Side-chain replacements in a minibinder for a restriction endonuclease domain-containing protein

The target is a restriction endonuclease domain-containing protein from Cyanophyceae, possibly just one domain of it: MLEPFTSRLMTEAELESISNVWRGDLPIPEITLDPILDQSFAVNLAGYGSIYFLSLLDNAPPDRKSAFSHWLIEADRVRWELPISDEVTPTTYIPHSLDAVVFTELNFDGLGDIYTIASYVTGVGQTGAIPFPVVTLYVQQEDGSFVILEAESLEISSFGLTTVAEVEDVLRGEMNFLP

The starting binder, and the first reference, is a 76-residue minibinder: MSQSERDAERILDRMEELYGEAKRRALEAGASDDAAIRAGIDAVIDDSIESYGKPEQLRQAHFSGVREFFRQLRQQ

The two are predicted to dock like this:
Amino acid sequence: MLEPFTSRLMTEAELESISNVWRGDLPIPEITLDPILDQSFAVNLAGYGSIYFLSLLDNAPPDRKSAFSHWLIEADRVRWELPISDEVTPTTYIPHSLDAVVFTELNFDGLGDIYTIASYVTGVGQTGAIPFPVVTLYVQQEDGSFVILEAESLEISSFGLTTVAEVEDVLRGEMNFLP
Amino acid sequence: MSQSERDAERILDRMEELYGEAKRRALEAGASDDAAIRAGIDAVIDDSIESYGKPEQLRQAHFSGVREFFRQLRQQ
């Protein structure tokens, strides 16, 4: 039987207390990382223990596109940066909002997993200003890294789901994740 | 059969056509089988993004058809 995950939002004081850690890794003056505190957490994550999960909007420099990024941070170091998939979130997708971050188990291996719901716009055509959701599934590996389940993320992202409840119903009922 | 069910079946047929055509073009361009499958899936996803600009009833029919498309694809 797996213990429940516990999570709470990070405070501004906690974000400041770790600023030397995450800002020190990205010192480029033209790059602005904007913390998304309402989707950043202090979490007890199986495989890591107590850790900060920091969500950022990366306001693109000239040499890359804007993206959401996620970081697992201890008080004295970055433990891991979650991957970004050009297949699930092509560089043509423009970040609109980060709508949910969920800590769970997807594959029942005793390690904590993560999924996110984020909205994007294309910026082109008649529907270019209309946000659409993308669900990204992150599975923790034994070495503490995460991989994105790209095929499954693409599939569930095509179903028009905007809420955690909808996503969990599909994961459980149609894709055989979650019990 | 209700109108929404008929609409979802039309969407399923459309998704199968988009998938098959994109996959065929990728294979003709020399893509591996896996890359061609991905091109087919991308075509379905790109079409689905356009549905967010449609009235809700048409969006729901679209997503029902797409769900059935992926259910059938997993069975292959």
């Amino acid at each position: 039987m797996l213990e429940p995950f516990t999570s709470r939002l990070m405070t501004e004081a906690e974000l400041e207390s770790i600023s030397n850690v995450w800002r020190g890794d990205l010192p480029i003056p033209e790059i602005t990382l904007d913390p998304i505190l309402d989707q950043s957490f202090a979490v007890n994550l199986a495989g890591y223990g107590s850790i900060y999960f920091l969500s950022l909007l990366d306001n693109a420099p000239p040499d890359r596109k804007s993206a959401f990024s996620h970081w697992l941070i201890e008080a004295d170091r970055v433990r891991w940066e979650l991957p970004i998939s050009d297949e699930v979130t092509p560089t043509t997708y423009i970040p609109h909002s980060l709508d949910a971050v969920v800590f769970t188990e997807l594959n029942f291996d005793g390690l904590g997993d993560i999924y996110t719901i984020a909205s994007y716009v294309t910026g082109v055509g008649q529907t270019g200003a209309i946000p659409f959701p993308v669900v990204t599934l992150y599975v923790q590996q034994e070495d503490g890294s995460f991989v994105i389940l790209e095929a499954e993320s693409l599939e569930i992202s095509s179903f028009g789901l905007t809420t955690v409840a909808e996503v969990e119903d599909v994961l459980r009922g149609e894709m055989n994740f979650l019990p | 059969m209700s109108q929404s069910e008929r609409d979802a079946e039309r969407i399923l047929d459309r998704m199968e056509e988009l998938y098959g055509e994109a996959k065929r073009r990728a294979l003709e361009a020399g893509a591996s089988d896996d890359a061609a499958i991905r091109a087919g899936i991308d075509a379905v996803i790109d079409d689905s993004i356009e549905s967010y600009g449609k009235p809700e009833q048409l969006r729901q029919a679209h997503f029902s058809g797409v769900r059935e498309f992926f259910r059938q694809l997993r069975q292959q």

All structures and binding outcomes here come from computation, not from measurement.

Q: Gain, loss or no change from replacing the binder's serine 4 to threonine and valine 66 to phenylalanine?

A: A large predicted loss, and the model cannot place the variant confidently. Ser4, in helix 1, has no lasting contact with the target, while Val66, in helix 3, rests against the target's Ser158 and Phe159. A bulky ring may crowd that spot, but the trial does not separate the two replacements. The reference stays.

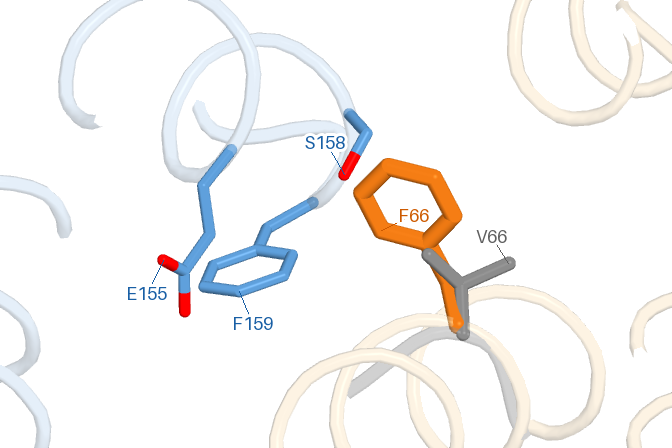
Valine 66 to phenylalanine, overlaid on the earlier pose near target Glu155, Ser158 and Phe159, with the old side chain gray, the new one orange and target residues blue. The close-ups each come from a single predicted structure, whose polar contacts are dashed; the text counts only contacts that most of the models share.

Q: What's the verdict on aspartate 42 to arginine in the binder's helix 2?

A: Favourable: predicted binding improves. Asp42 sits near the target's similarly charged Glu87. Arg42 hydrogen-bonds to the target's Tyr93 and the Glu87 backbone, and lies against Pro90. Its longer reach toward this loop may help, though that does not show a need for positive charge. This variant becomes the reference.

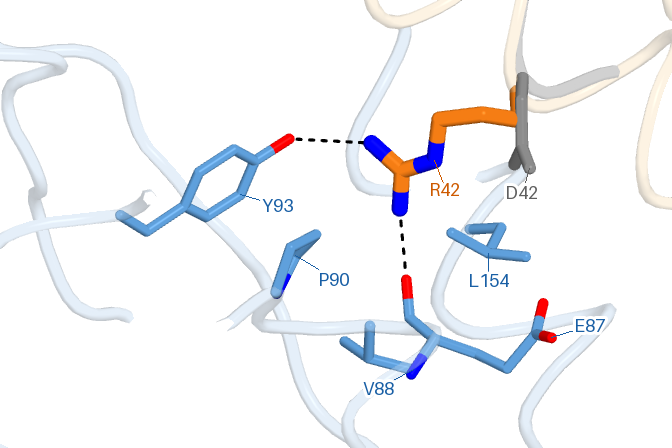
Aspartate 42 to arginine, with target Glu87, Pro90 and Tyr93.

Q: What does phenylalanine 63 to glutamate, in helix 3, do to the binder's affinity?

A: It sharply lowers predicted affinity, leaving no reliable bound arrangement. Phe63 covers the target's Ser158, Phe159 and Gly160, where a helix runs into a loop. Glutamate probably suits this uncharged patch poorly, since it gives up the ring and is costly to shield from water. The reference stands.

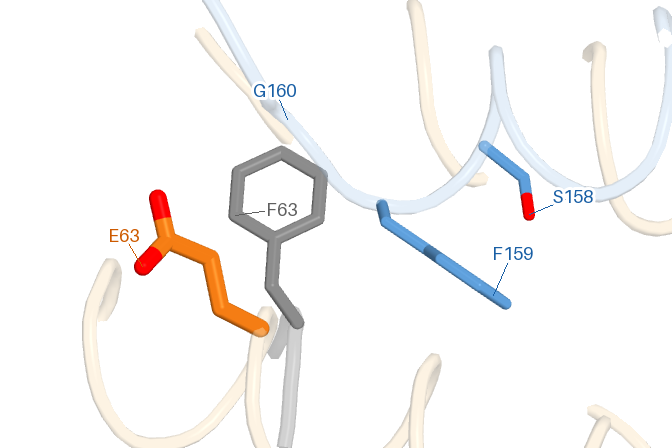
Phenylalanine 63 to glutamate, overlaid on the earlier pose beside target Ser158, Phe159 and Gly160.

Q: Could you tell me whether arginine 42 to leucine, with arginine 74 to asparagine, improves the binder's affinity?

A: No, predicted affinity drops steeply, and the binder's placement becomes uncertain. Leucine cannot make Arg42's hydrogen bonds to the target loop. Neutral asparagine cannot make the salt bridge that Arg74, in helix 3, forms with the target's Glu155. Either could matter, and neither replacement is kept.

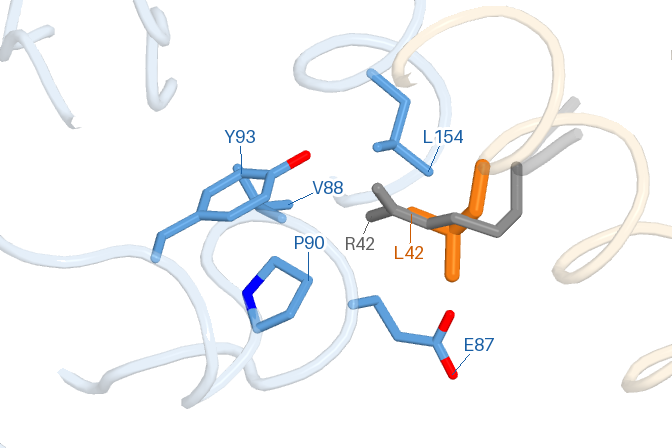
Arginine 42 to leucine, with target Glu87, Pro90 and Tyr93.

Q: Gain, loss or no change from the binder's arginine 74 to serine alone?

A: A large predicted loss. The salt bridge to the target's Glu155 disappears, and Ser74 finds no steady partner. This acidic part of the target appears to call for a long, positively charged side chain. Arg74 stays.

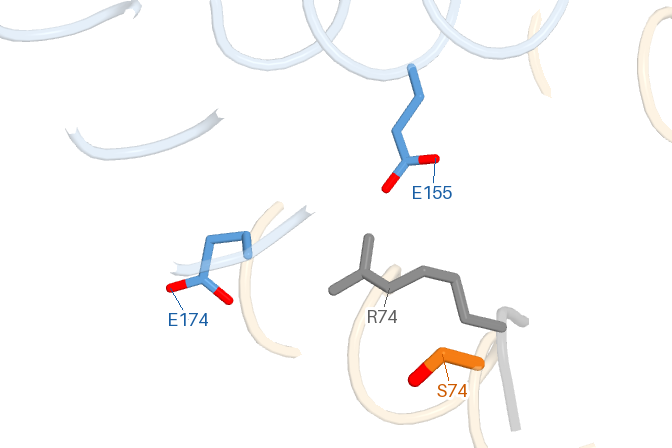
Arginine 74 to serine, with target Glu155 and Glu174.

Q: What's the verdict on isoleucine 49 to tryptophan, with arginine 74 to lysine, in the binder?

A: Strongly unfavourable, with much weaker predicted binding. Trp49, in helix 2, meets the target's Tyr93 and Phe132 just as isoleucine does, and Lys74 keeps the salt bridge to Glu155. The binder's Tyr52 does lose its hydrogen bond to the target's Gly160 backbone, but the contacts hardly explain so large a drop. The pair is dropped, with neither singled out.

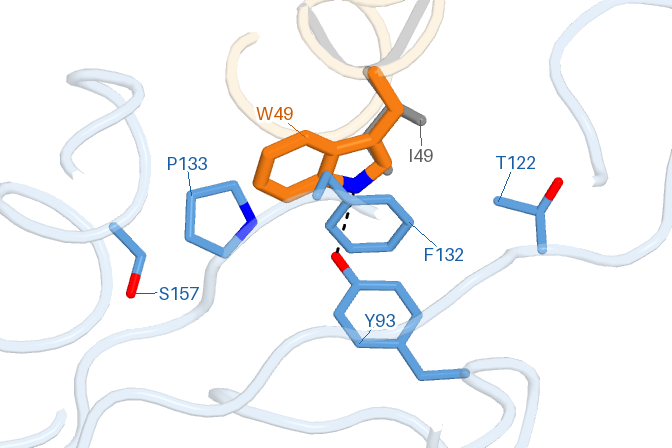
Isoleucine 49 to tryptophan, with target Tyr93 and Phe132.

Q: What does isoleucine 45 to methionine, in helix 2, do to the binder's affinity?

A: It greatly raises predicted affinity. Ile45 leans on the target's Leu154, whereas Met45 reaches Phe132, Ser157 and Ser158. The flexible, unbranched chain plausibly fits better between that strand and helix. The binder's Arg38 and Ile41 also gain contact with the target's Ala151, and Arg38 packs against Glu87, while the binder's Tyr52 lets go of Gly160. This is the new reference.

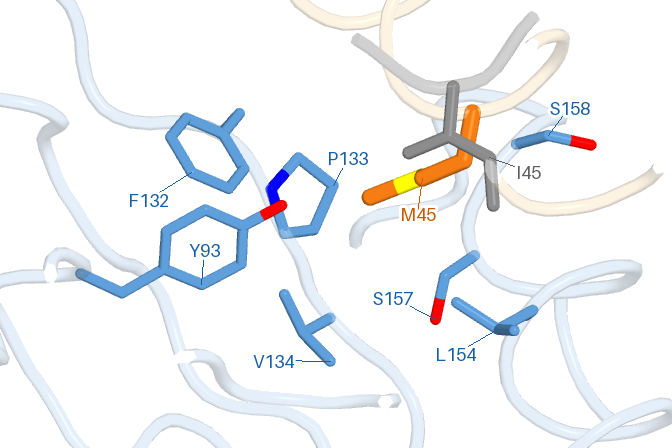
Isoleucine 45 to methionine, with target Phe132, Leu154, Ser157 and Ser158.

Q: Does valine 44 to alanine, with phenylalanine 70 to glutamate, improve the binder's affinity?

A: No, predicted affinity falls heavily, and the model settles on no trustworthy complex. Val44, in helix 2, only grazes the target's Ser158. Phe70, in helix 3, lies against the target's Glu155 and Phe159, so glutamate would remove aromatic packing and put acid beside acid. That is the likelier cause, though it is not tested alone. The reference holds.

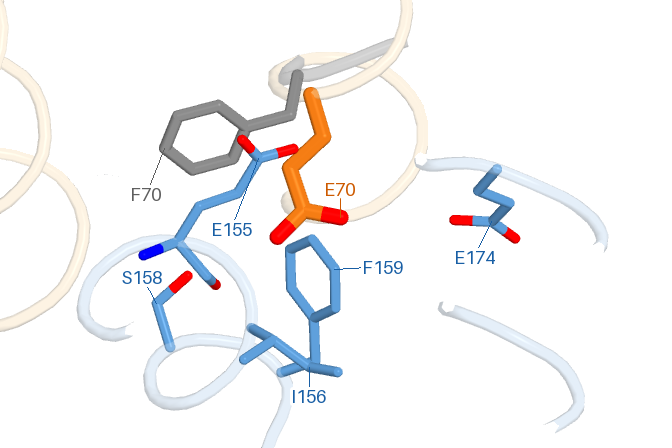
Phenylalanine 70 to glutamate, overlaid on the earlier pose near target Glu155 and Phe159.

Q: Gain, loss or no change from serine 64 to glutamate in the binder's helix 3?

A: No meaningful predicted change. Neither side chain engages the target consistently, which probably explains why the added charge is tolerated. Ser64 stays.

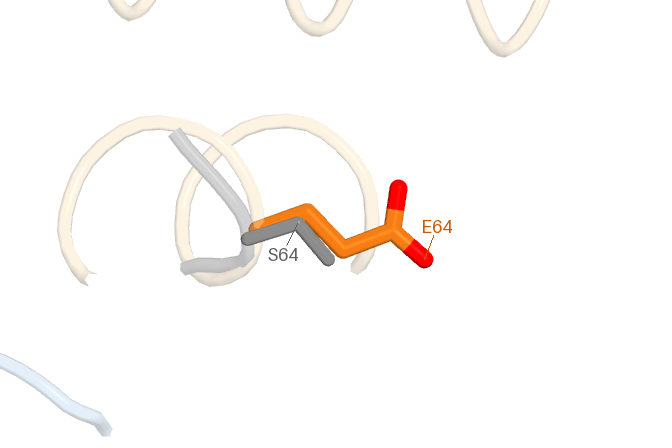
Serine 64 to glutamate, with no target residue near enough to draw.

Q: What's the verdict on the binder's phenylalanine 63 to tyrosine?

A: Unfavourable, with weaker predicted binding. Tyr63 still touches the target's Phe159 but loses Gly160. The binder's Met45 shifts from the target's Phe132 to Val134, and Tyr52 picks up Pro131. Taken with the glutamate result, this suggests the site prefers a wholly nonpolar ring. Phe63 stays.

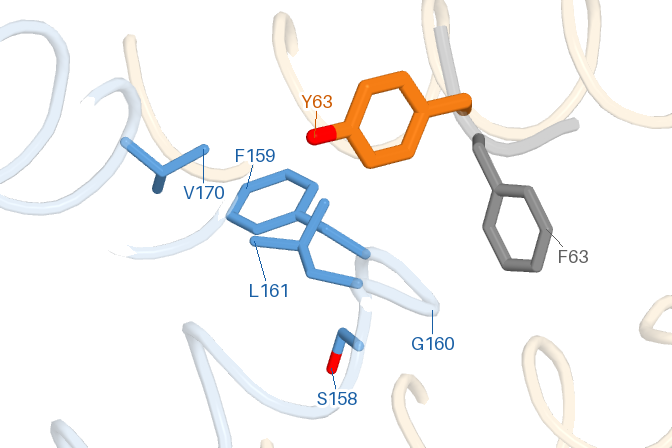
Phenylalanine 63 to tyrosine, with target Phe159 and Gly160.

Q: What does tyrosine 52 to asparagine, in helix 2, do to the binder's affinity?

A: Nothing meaningful; predicted affinity holds steady. Tyr52 lies across the target's Ile130, Phe132 and Pro133. Asn52 keeps Phe132 and hydrogen-bonds to the Pro131 backbone. Elsewhere, the binder's His62 gains a hydrogen bond to the target's Ser158 backbone, Phe63 trades Gly160 for Leu161 and Val170, and Ile41 loses Ala151 and Glu155. These shifts may roughly cancel. The reference is unchanged.

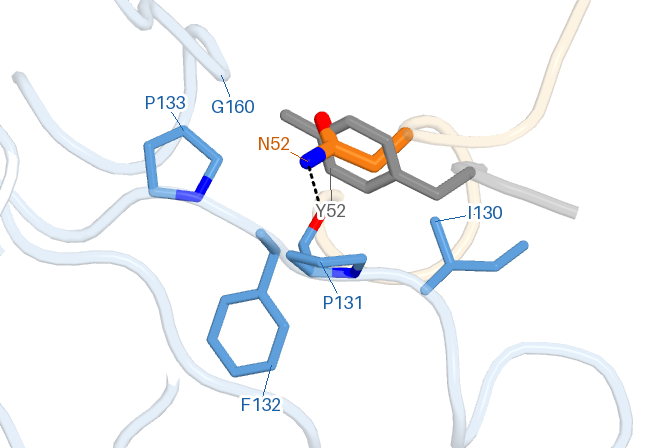
Tyrosine 52 to asparagine, with target Ile130, Pro131, Phe132 and Pro133.

Q: Could you tell me whether leucine 12 to tyrosine, with isoleucine 41 to alanine, improves the binder's affinity?

A: Yes, predicted affinity improves. Position 12, in helix 1, has no steady hold on the target either way. In helix 2, Ile41 touches the target's Ala151, Leu154 and Glu155, while Ala41 retains only Leu154. The binder's Arg38 also loses its packing and salt bridge with the target's Glu87. These losses do not explain the gain, and neither replacement can take sole credit. Both enter the reference.

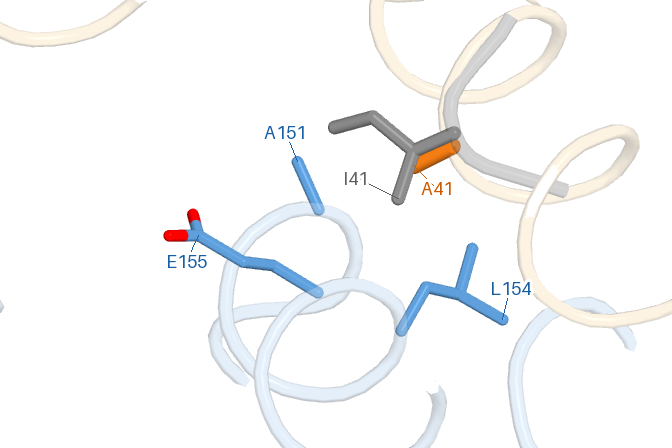
Isoleucine 41 to alanine, with target Ala151, Leu154 and Glu155.

Q: Gain, loss or no change from the binder's arginine 42 to methionine and arginine 67 to tryptophan?

A: A large predicted loss. Met42 rests against the target's Glu87 and Leu154 but lacks arginine's two hydrogen bonds. Trp67, in helix 3, keeps contact with the target's Phe159 and touches Glu174, but forfeits the salt bridge to it. The binder's Arg38 regains Glu87. The lost polar links may be responsible, though the blame cannot be divided. Both arginines stay.

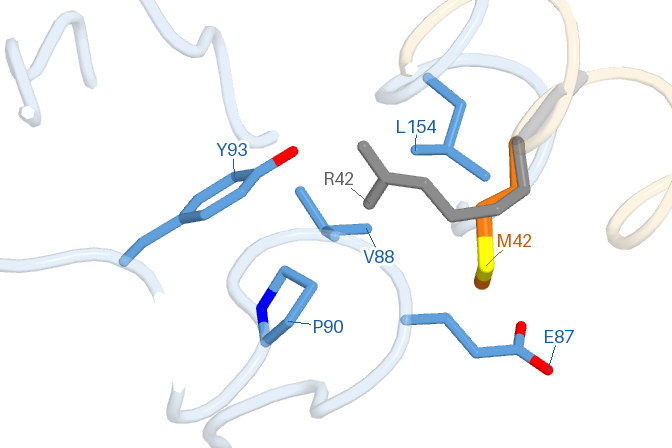
Arginine 42 to methionine, with target Glu87, Tyr93 and Leu154.

Q: What's the verdict on the binder's arginine 42 to glutamate?

A: Neutral. Predicted binding is essentially unchanged. Glu42 loses both hydrogen bonds and merely brushes the target's Leu154, while the binder's Arg38 recovers its salt bridge to Glu87, perhaps compensating. Positive charge at 42 therefore looks dispensable here, and simple charge repulsion is a doubtful explanation for aspartate's poorer showing. Arg42 stays.

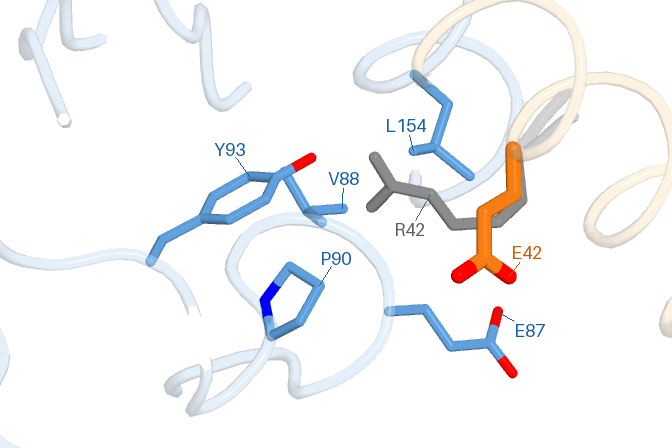
Arginine 42 to glutamate, with target Glu87, Tyr93 and Leu154.

Q: What does glutamate 50 to glutamine, in helix 2, do to the binder's affinity?

A: Very little; predicted affinity holds. Both side chains only skim the target's Thr127, so the charge probably counts for little here. Glu50 stays.

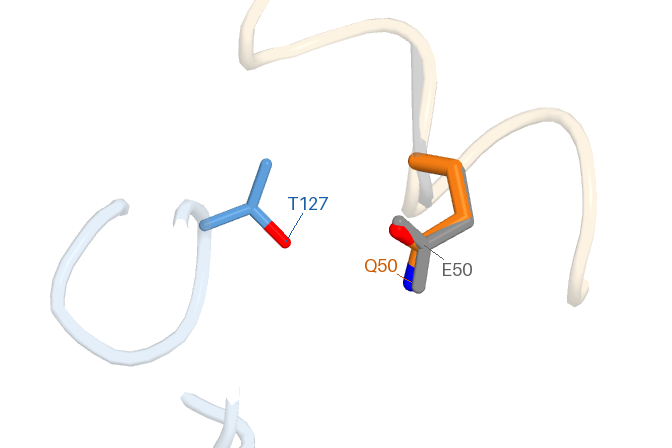
Glutamate 50 to glutamine, with target Thr127.

Q: Does tyrosine 52 to leucine improve the binder's affinity?

A: No, predicted affinity is steady. Leu52 keeps the target's Ile130 and Phe132 but loses Pro133, and the binder's Arg38 again pairs with the target's Glu87. As with asparagine, the aromatic ring seems optional. Tyr52 stays.

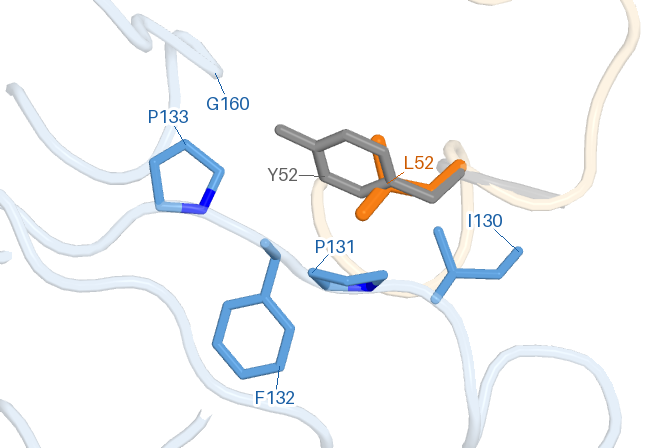
Tyrosine 52 to leucine, with target Ile130, Phe132 and Pro133.

The best design carries Tyr12, Ala41, Arg42 and Met45. Its interface is modelled with confidence, and it is predicted to bind far better than the start: MSQSERDAERIYDRMEELYGEAKRRALEAGASDDAAIRAGARAVMDDSIESYGKPEQLRQAHFSGVREFFRQLRQQ

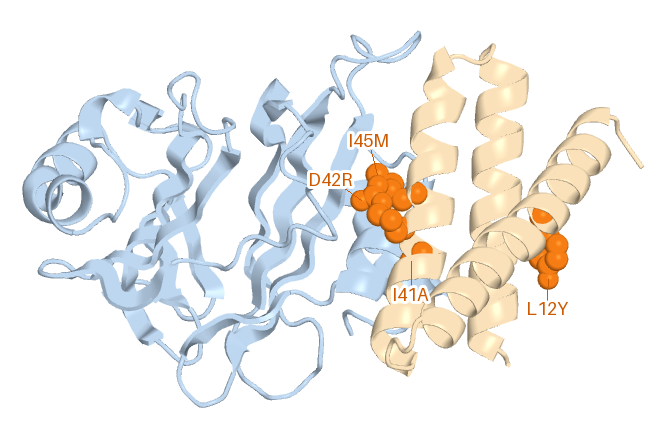
The final complex, with the target pale blue, the binder pale orange and side chains that differ from the start as orange spheres.

The predictions favor a binder that covers the target's Phe132 and its Leu154 to Gly160 stretch with well-fitted nonpolar side chains from helices 2 and 3. The clearest preferences are flexible methionine at binder position 45 and phenylalanine at 63, where tyrosine and especially glutamate do worse. Ile49, Val66 and Phe70 complete this surface. Enlarging the first two or making the third acidic looks risky, although each is tested only in a pair.

Around that core, the predictions favor long, positive side chains facing the target's acids. The binder's Arg74 pairs with Glu155 and should not be shortened to serine. Arg67 pairs with Glu174 and Arg38 with Glu150, though neither is tested alone. At binder position 42, arginine beats aspartate, yet glutamate matches arginine in a later design. Ala41 and Tyr12 are favored as a pair, while positions 50, 52 and 64 tolerate the replacements tried.